The target is ORFQ, a protein encoded by the ICESt1 element of Streptococcus. The site in question combines beta strands, their neighbouring loops and a few helical residues, offering both hydrophobic and polar groups.

Target sequence: MDKKYHNIWYISHNEIYSFIKANNIQVTDYTFEKYFDYIVSKYNIKVIEHHFENDLILGLTMIDELGFSLSYEKESILTRQNFTKCHEIGHIILNHKGSVFTELEENRKPIELEADYFASILLAPDIVLLNHILYENLNFKEISNKLQISHKALSIRLR

The starting design is a 64-residue minibinder: MTRREALDVLRRSLEEQYGADAAEVIDSIVDEVDELWRRVAAEAGVDPDDERLEVQIHLYIRRR

In silico complex, binder last:
Amino acid sequence: MDKKYHNIWYISHNEIYSFIKANNIQVTDYTFEKYFDYIVSKYNIKVIEHHFENDLILGLTMIDELGFSLSYEKESILTRQNFTKCHEIGHIILNHKGSVFTELEENRKPIELEADYFASILLAPDIVLLNHILYENLNFKEISNKLQISHKALSIRLR
Amino acid sequence: MTRREALDVLRRSLEEQYGADAAEVIDSIVDEVDELWRRVAAEAGVDPDDERLEVQIHLYIRRR
């Protein structure tokens, strides 16, 4: 990762540390789902499970004077749902500017790459991975299941 | 920007990505975004047609 992403790394790990301290949890008990519940409450995000009639839609975030709302496709597999949630949270926490933007999964604009990087860290934080590997001796499959991320996402993270 | 302005920008962004001859798909996407936003506003007790409300939209979609 280049120097541009050092700030995102710092912000994302600060979010993880804040969450862990605020809830007095052990690092090894961290899951994205627990973090998501915490951040939804912290930012007063309205979370909407929705079945989009258009099967191309993966997620939708709206920001207005009422606050934040985050919609995701409820019929996607859980690992896709978690990535979508985390990606959209990245836009909120990184304060990505812009009134309207769209993202195709394969054509990644710079701010979408930043949100992806944020998401990769929040789904599998460095300190959590270190503890699973070194102190709990979990294998790749066990870590993937415990964190509820795809094997591809975990392999990229461990490079 | 207003809801109407945001939906217009969304439509143009989708036209750039899918091409103008995908109008039916683009209309379907824009209508569904608008419908969901109107429901969220109504549940919050807000007039969904109030043009003083500023809206920002991020749409995450897959390529066909």

The binder meets the target with two helices and a short strand, whose backbone hydrogen-bonds to the target's own. Each round makes substitutions in the parent sequence, meaning the best design so far. All structures and outcomes here are computed predictions, and none is a measurement.

Round 1 makes p.Gln17Asp and p.His58Arg. In the binder's first helix, Gln17 hydrogen-bonds to target Thr102 and touches Leu104. On the binder's strand, His58 pairs its backbone with target Thr61, hydrogen-bonds to Glu88, His91 and Glu112, and rests against His91 and Phe101. With these substitutions, the predicted association with the target seems to hold. Asp17 keeps the old contacts, while Arg58 keeps the pairing and packing but loses the side-chain hydrogen bonds, suggesting that those are dispensable.

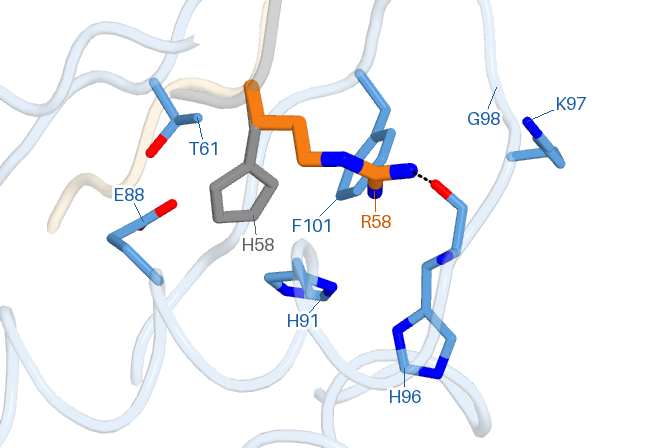
The p.His58Arg substitution, old side chain in gray and new in orange, with target residues including Thr61, Glu88, His91 and Phe101 in blue. In every panel, a dashed line is a polar contact in that particular model; the text follows the consensus of the predictions, so the two can differ.

Round 2 combines p.Ile29Asn and p.Val55Glu. Ile29, in the binder's second helix, lies against target Asn54 and Ile57, while the binder's loop residue Val55 grazes target Ile63 and Asp64. Where these substitutions are made, predicted affinity slips. The variant has no reliable modelled placement, so its contacts are unknown. Losing hydrophobic packing could be responsible, as could putting a negative charge near target Asp64.

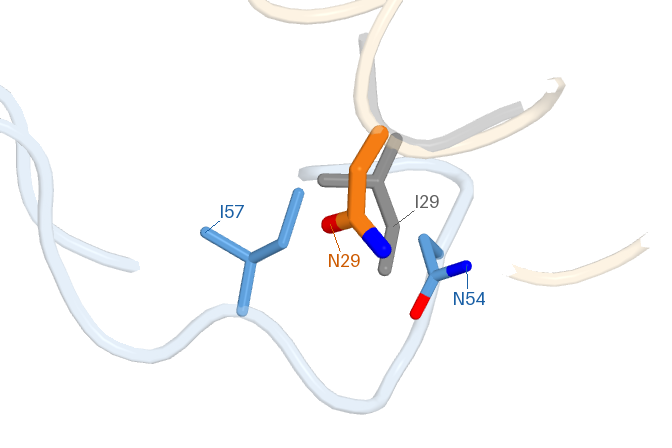
The p.Ile29Asn substitution, overlaid on the parent's pose, beside target Asn54 and Ile57.

Round 3 tries p.Ile57Asn and p.Arg62Tyr. The binder's strand residue Ile57 lightly touches target Leu60, Met62, Val100 and their neighbours. Just past the strand, binder Arg62 pairs its backbone with target Leu56 and leans on Leu56 and Leu58. One would expect this variant to bind more weakly than the parent sequence. No dependable pose emerges. Asparagine may suit those greasy surroundings poorly, or the tyrosine ring may not fit where a flexible chain does.

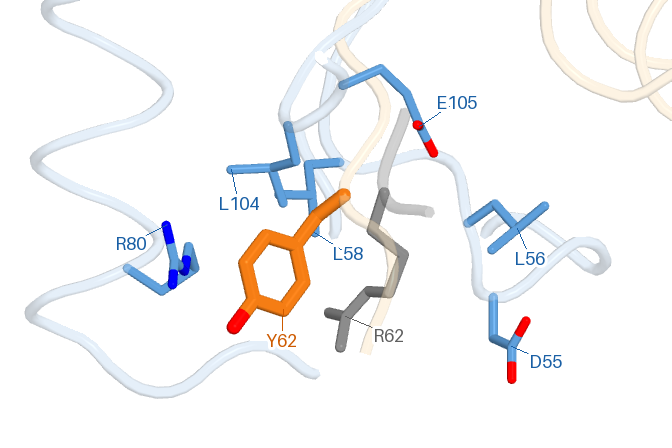
The p.Arg62Tyr substitution near target Asp55, Leu56, Leu58 and Arg80.

Round 4 brings p.Leu14His in the first helix and p.Val25Ser in the second. Leu14 only brushes target Thr102, and Val25 brushes target Asn54 and Leu56. With this pair, the modelled association seems to hold. His14 settles against target Phe101 and Ser25 stays peripheral. Binder Tyr18 gains a hydrogen bond to target Glu103 as binder Gln17 loses its contacts, so gains and losses may cancel.

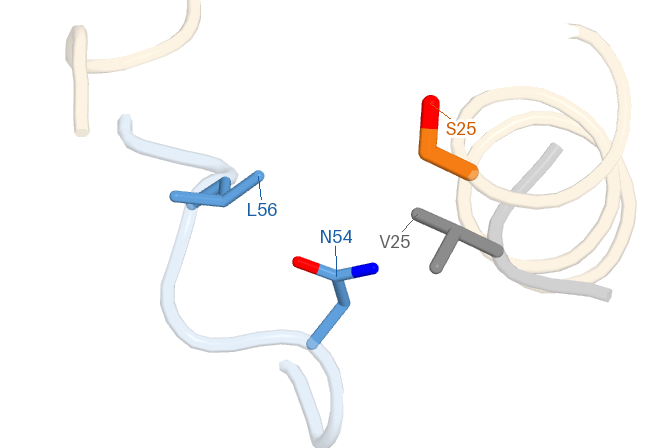
The p.Val25Ser substitution beside target Asn54 and Leu56.

Round 5 pairs p.Val9Phe with p.His58Thr. Val9, in the first helix, rests on target Val100, and His58 has its polar network around target Glu88. Where both are changed, computed affinity is preserved. Phe9 hardly reaches the target. Thr58 gives up the side-chain hydrogen bonds but still pairs with target Thr61 and sits against Glu88, His91 and Phe101, again hinting that the backbone matters more here.

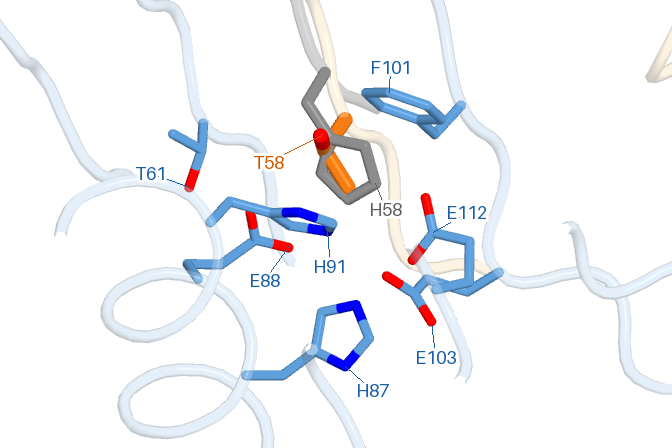
The p.His58Thr substitution among target Thr61, Glu88, His91 and Phe101.

Round 6 alters the first helix with p.Leu14Glu and p.Tyr18Ile. Leu14 skims target Thr102, and Tyr18 lies against target Leu56. One would expect the variant to bind about as tightly as the parent sequence. Glu14 remains marginal, and Ile18 contacts target Leu104 instead. This end of the helix appears able to trade one hydrophobic partner for another.

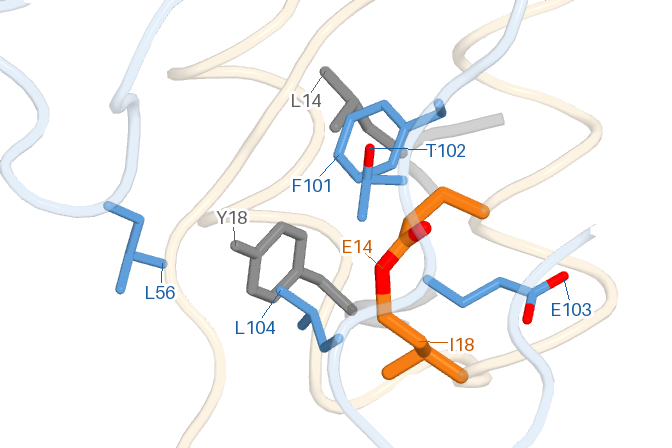
The p.Leu14Glu and p.Tyr18Ile substitutions with target Leu56, Thr102 and Leu104.

Round 7 changes the binder's tail through p.Arg62Asn and p.Arg64Trp. Both arginines touch target Leu56, and the first also touches Leu58. With these replacements, the predicted association seems to hold. Asn62 retains the backbone bond and both leucine contacts, while Trp64 makes only glancing contact. Neither positive charge looks essential.

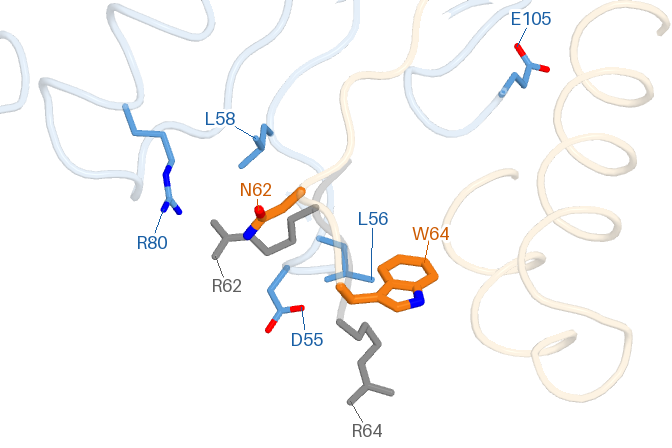
The p.Arg62Asn and p.Arg64Trp substitutions near target Asp55, Leu56 and Leu58.

Round 8 makes p.Val33Leu and p.Gln56Met. Val33, in the second helix, sits on target Leu60, and the binder's strand residue Gln56 pairs its backbone with target Ile63. Where these substitutions are made, modelled affinity slips. The binder cannot be placed with confidence. Leucine may crowd a space sized for valine, though the loss of glutamine's polar side chain could equally be the cause.

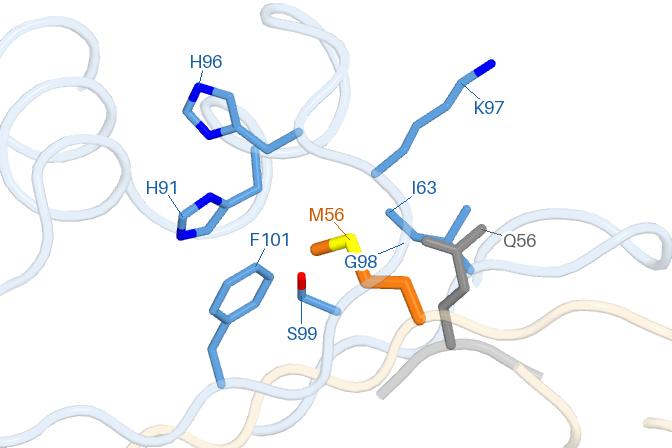
The p.Gln56Met substitution with target Ile63, Lys97, Gly98 and Ser99.

Round 9 tests p.Met1Ser and p.Val33Tyr. The binder's first residue touches target Ser99, and Val33 has its contact with target Leu60. One would expect weaker binding from this variant than from the parent sequence. There is no trustworthy pose to inspect. Both larger residues tried at binder position 33 accompany a decline, which suggests limited room, although neither is tested alone.

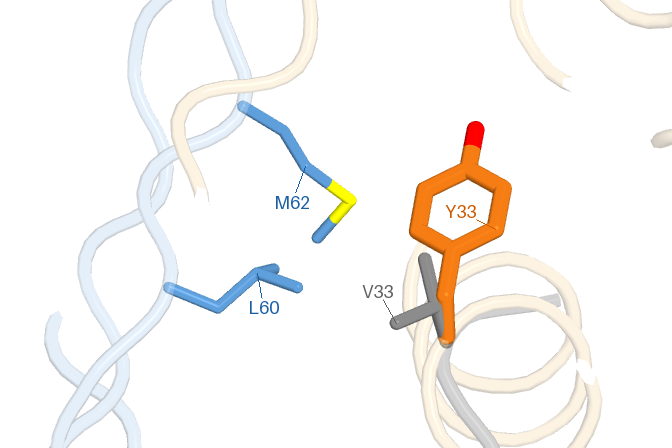
The p.Val33Tyr substitution beside target Leu60 and Met62.

Round 10 introduces p.Val40Trp and p.Ile57Thr. Val40, in the second helix, just reaches target Lys46 and Ile48, and binder Ile57 lies loosely by target Leu60 and Val100. With both changes, the computed association seems to hold. Trp40 spreads over target Lys46, Met62, Asp64, Phe68 and Ser69 and hydrogen-bonds to Asp64, yet the added contacts bring no evident benefit. Thr57 stays in light contact, its branched shape perhaps suiting a strand much as isoleucine's does.

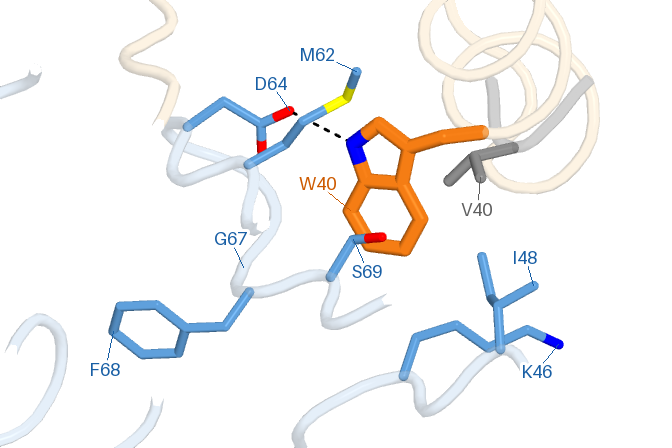
The p.Val40Trp substitution among target Lys46, Met62, Asp64, Phe68 and Ser69.

Round 11 combines p.Ser13Tyr and p.Arg62Lys. Ser13, in the first helix, grazes target Thr102, while Arg62 lies along target Leu56 and Leu58. One would expect this variant to bind about as tightly as the parent sequence. Tyr13 now rests on target Thr102, which loses its hydrogen bond to binder Gln17. Lys62 reproduces arginine's contacts, plausibly because it too is long and flexible.

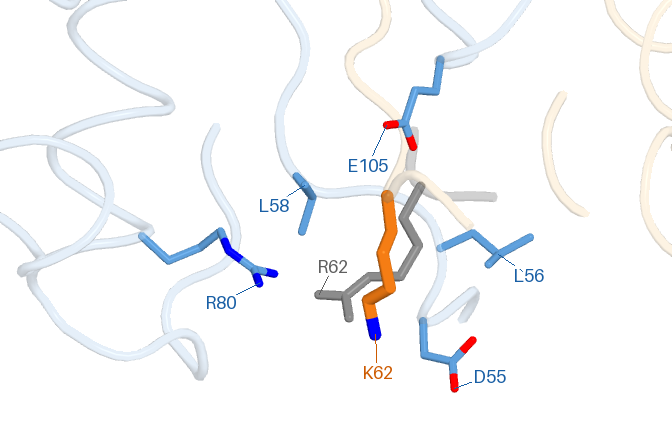
The p.Arg62Lys substitution near target Asp55, Leu56 and Leu58.

Round 12 tries p.Ala6Val and p.His58Asn. Ala6, in the first helix, scarcely meets target Val100, and His58 hydrogen-bonds to target Glu88, His91 and Glu112. Where these are replaced, predicted affinity is preserved. Val6 stays at the fringe. Asn58 keeps the backbone pairing and the bonds to target Glu88 and His91, its amide apparently standing in for part of the histidine ring.

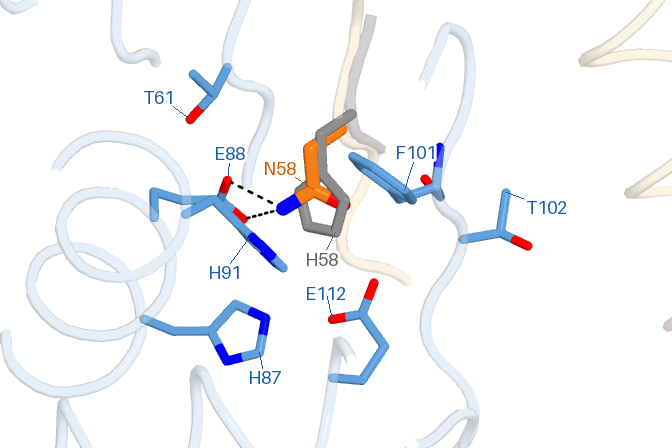
The p.His58Asn substitution with target Thr61, Glu88, His91 and Glu112.

Round 13 makes p.Trp37Tyr and p.Leu59Phe. Trp37, in the second helix, covers target Met62 and hydrogen-bonds to Asp64. On the binder's strand, Leu59 nestles against target Ile57 and Leu60 and pairs its backbone with Phe101. With these substitutions, the predicted association seems to deteriorate. The model finds no convincing pose. A rigid phenyl ring might disturb the strand pairing, but this round cannot separate the two changes.

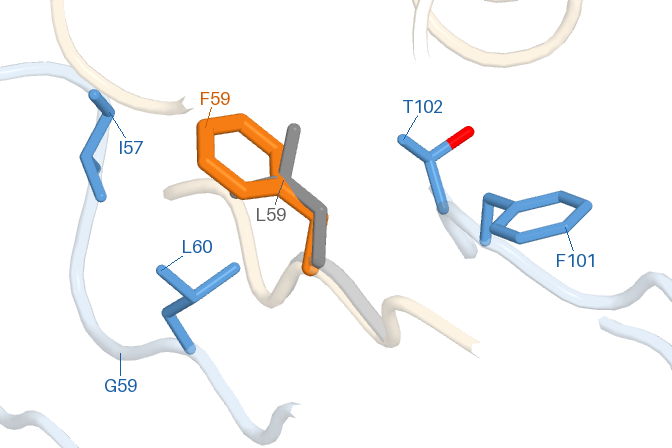
The p.Leu59Phe substitution beside target Ile57, Leu60 and Phe101.

Round 14 joins p.His58Asn to p.Arg63Met. His58 has its hydrogen bonds around target Glu88, and the binder's tail residue Arg63 brushes target Leu104 and Glu105. Where this pair is introduced, modelled affinity is preserved. Asn58 again bonds to target Glu88 and His91. Met63 lies against target Leu104 and Glu106, contacts that seem to add little overall.

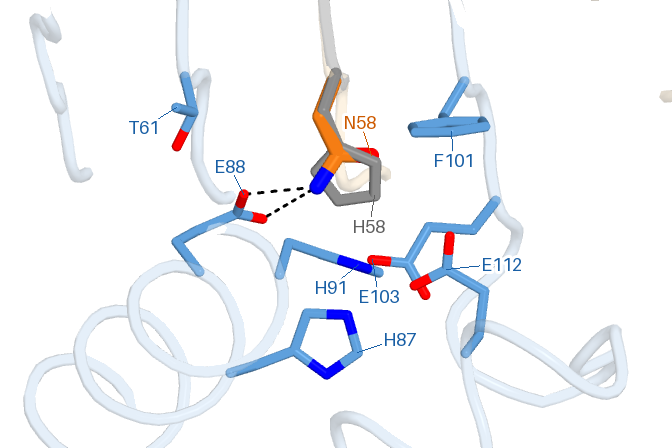
The p.His58Asn substitution among target Thr61, Glu88, His91 and Phe101.

Round 15 pairs p.Trp37Tyr with p.Arg63Pro. Trp37 engages target Met62 and Asp64, while Arg63 has only its light touch on target Leu104 and Glu105. One would expect this variant to bind more tightly than the parent sequence, and it becomes the new parent. Tyr37 keeps both the packing and the hydrogen bond, and Pro63 rests on target Leu104. Binder Ser13, Leu14 and Gln17 gain contact with target Phe101, though Gln17 loses its earlier partners.

Proline restricts the backbone and may steady the tail, but the credit belongs to the pair. Since Tyr37 is accommodated here, Phe59 becomes the likelier cause of the decline in round 13.

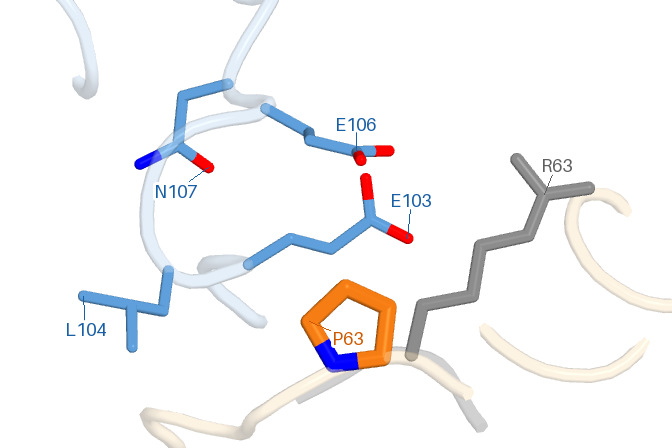
The p.Arg63Pro substitution near target Glu103, Leu104, Glu106 and Asn107.

Round 16 adds p.Leu36His and p.Ala41Ile, both in the second helix. Leu36 sits against target His50, Phe52 and Leu60, whereas Ala41 has no consistent contact. With these substitutions, the predicted association seems to improve greatly, and both are carried into the parent sequence. His36 keeps leucine's neighbours and also touches and hydrogen-bonds to target Ser71. Ile41 reaches target Leu66.

Histidine offers a flat face for packing and a nitrogen for a hydroxyl partner, while isoleucine can span a hydrophobic gap that alanine cannot. Either or both could explain the gain.

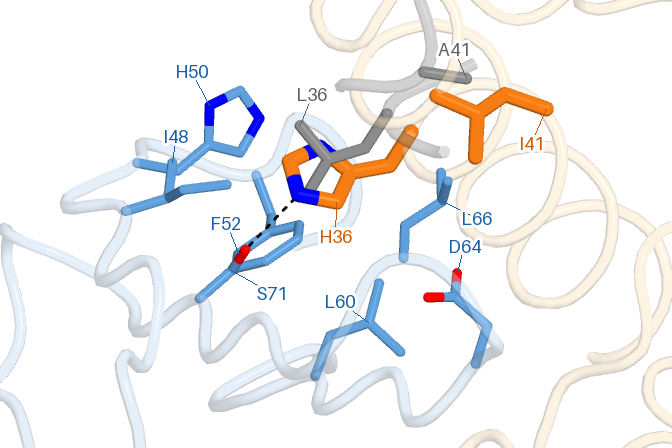
The p.Leu36His and p.Ala41Ile substitutions with target His50, Phe52, Leu60, Leu66 and Ser71.

Round 17 tests p.Ile29Gln and p.Leu59Asn. In the current parent, Ile29 contacts target Leu56 and Ile57, and Leu59 fits among target Ile57, Leu60 and Val100 while pairing its backbone with Ser99 and Phe101. Where these substitutions are made, predicted affinity slips, so the parent sequence stands. Gln29 touches target Asn54 and Ile57. Asn59 keeps its backbone bonds but packs only against target Leu60. Lost hydrophobic contact is a likely reason, and binder Arg62 also comes close to the like-charged target Arg80.

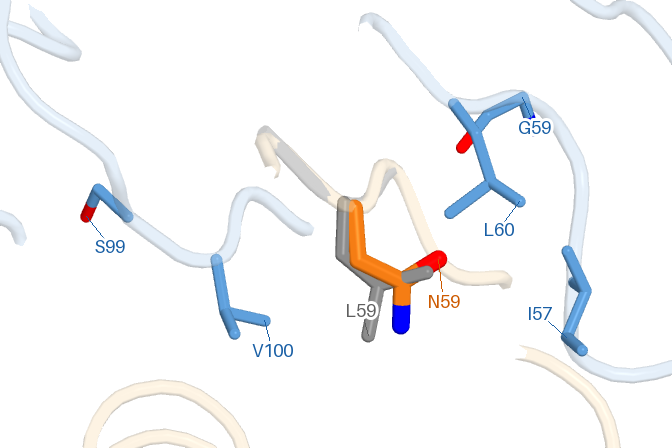
The p.Leu59Asn substitution among target Ile57, Leu60, Ser99 and Val100.

The best design overall is that of round 16, carrying p.Leu36His, p.Trp37Tyr, p.Ala41Ile and p.Arg63Pro. It is predicted to bind far better than the starting design, and its interface is modelled with confidence.

Final sequence: MTRREALDVLRRSLEEQYGADAAEVIDSIVDEVDEHYRRVIAEAGVDPDDERLEVQIHLYIRPR

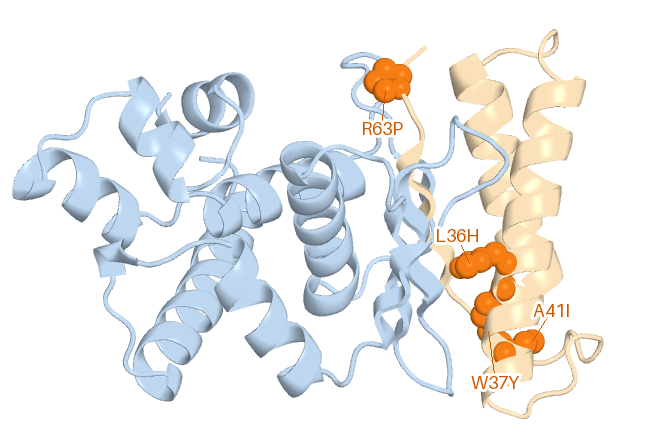
The whole final complex, with the target in pale blue, the binder in pale orange and the side chains that differ from the start as orange spheres.

For this target, the predictions favor a binder whose positions 56 to 62 pair by backbone with two target stretches, Leu56 to Ile63 and Ser99 to Phe101. Within that binder segment, they favor an aliphatic side chain at 59, with leucine fitting among target Ile57, Leu60 and Val100. Binder Tyr60 and Ile61 also pack closely, though neither is varied. Binder position 58 accepts several polar residues, and 62 accepts arginine, lysine or asparagine.

Along the binder's second helix, the favored pattern is hydrophobic Ile29, compact Val33 over target Leu60, rings at 36 and 37 that both pack and hydrogen-bond to target Ser71 and Asp64, and a hydrophobic residue at 41 that reaches target Leu66. The favored tail has Pro63 against target Leu104, while the first helix tolerates varied changes with little effect.

The predictions argue against asparagine or glutamine at binder position 29, extra bulk at 33, and phenylalanine or asparagine at 59. Binder Glu55, Met56, Asn57 and Tyr62 also deserve caution. Each of these warnings comes from paired substitutions, so the blame on any single residue remains an inference.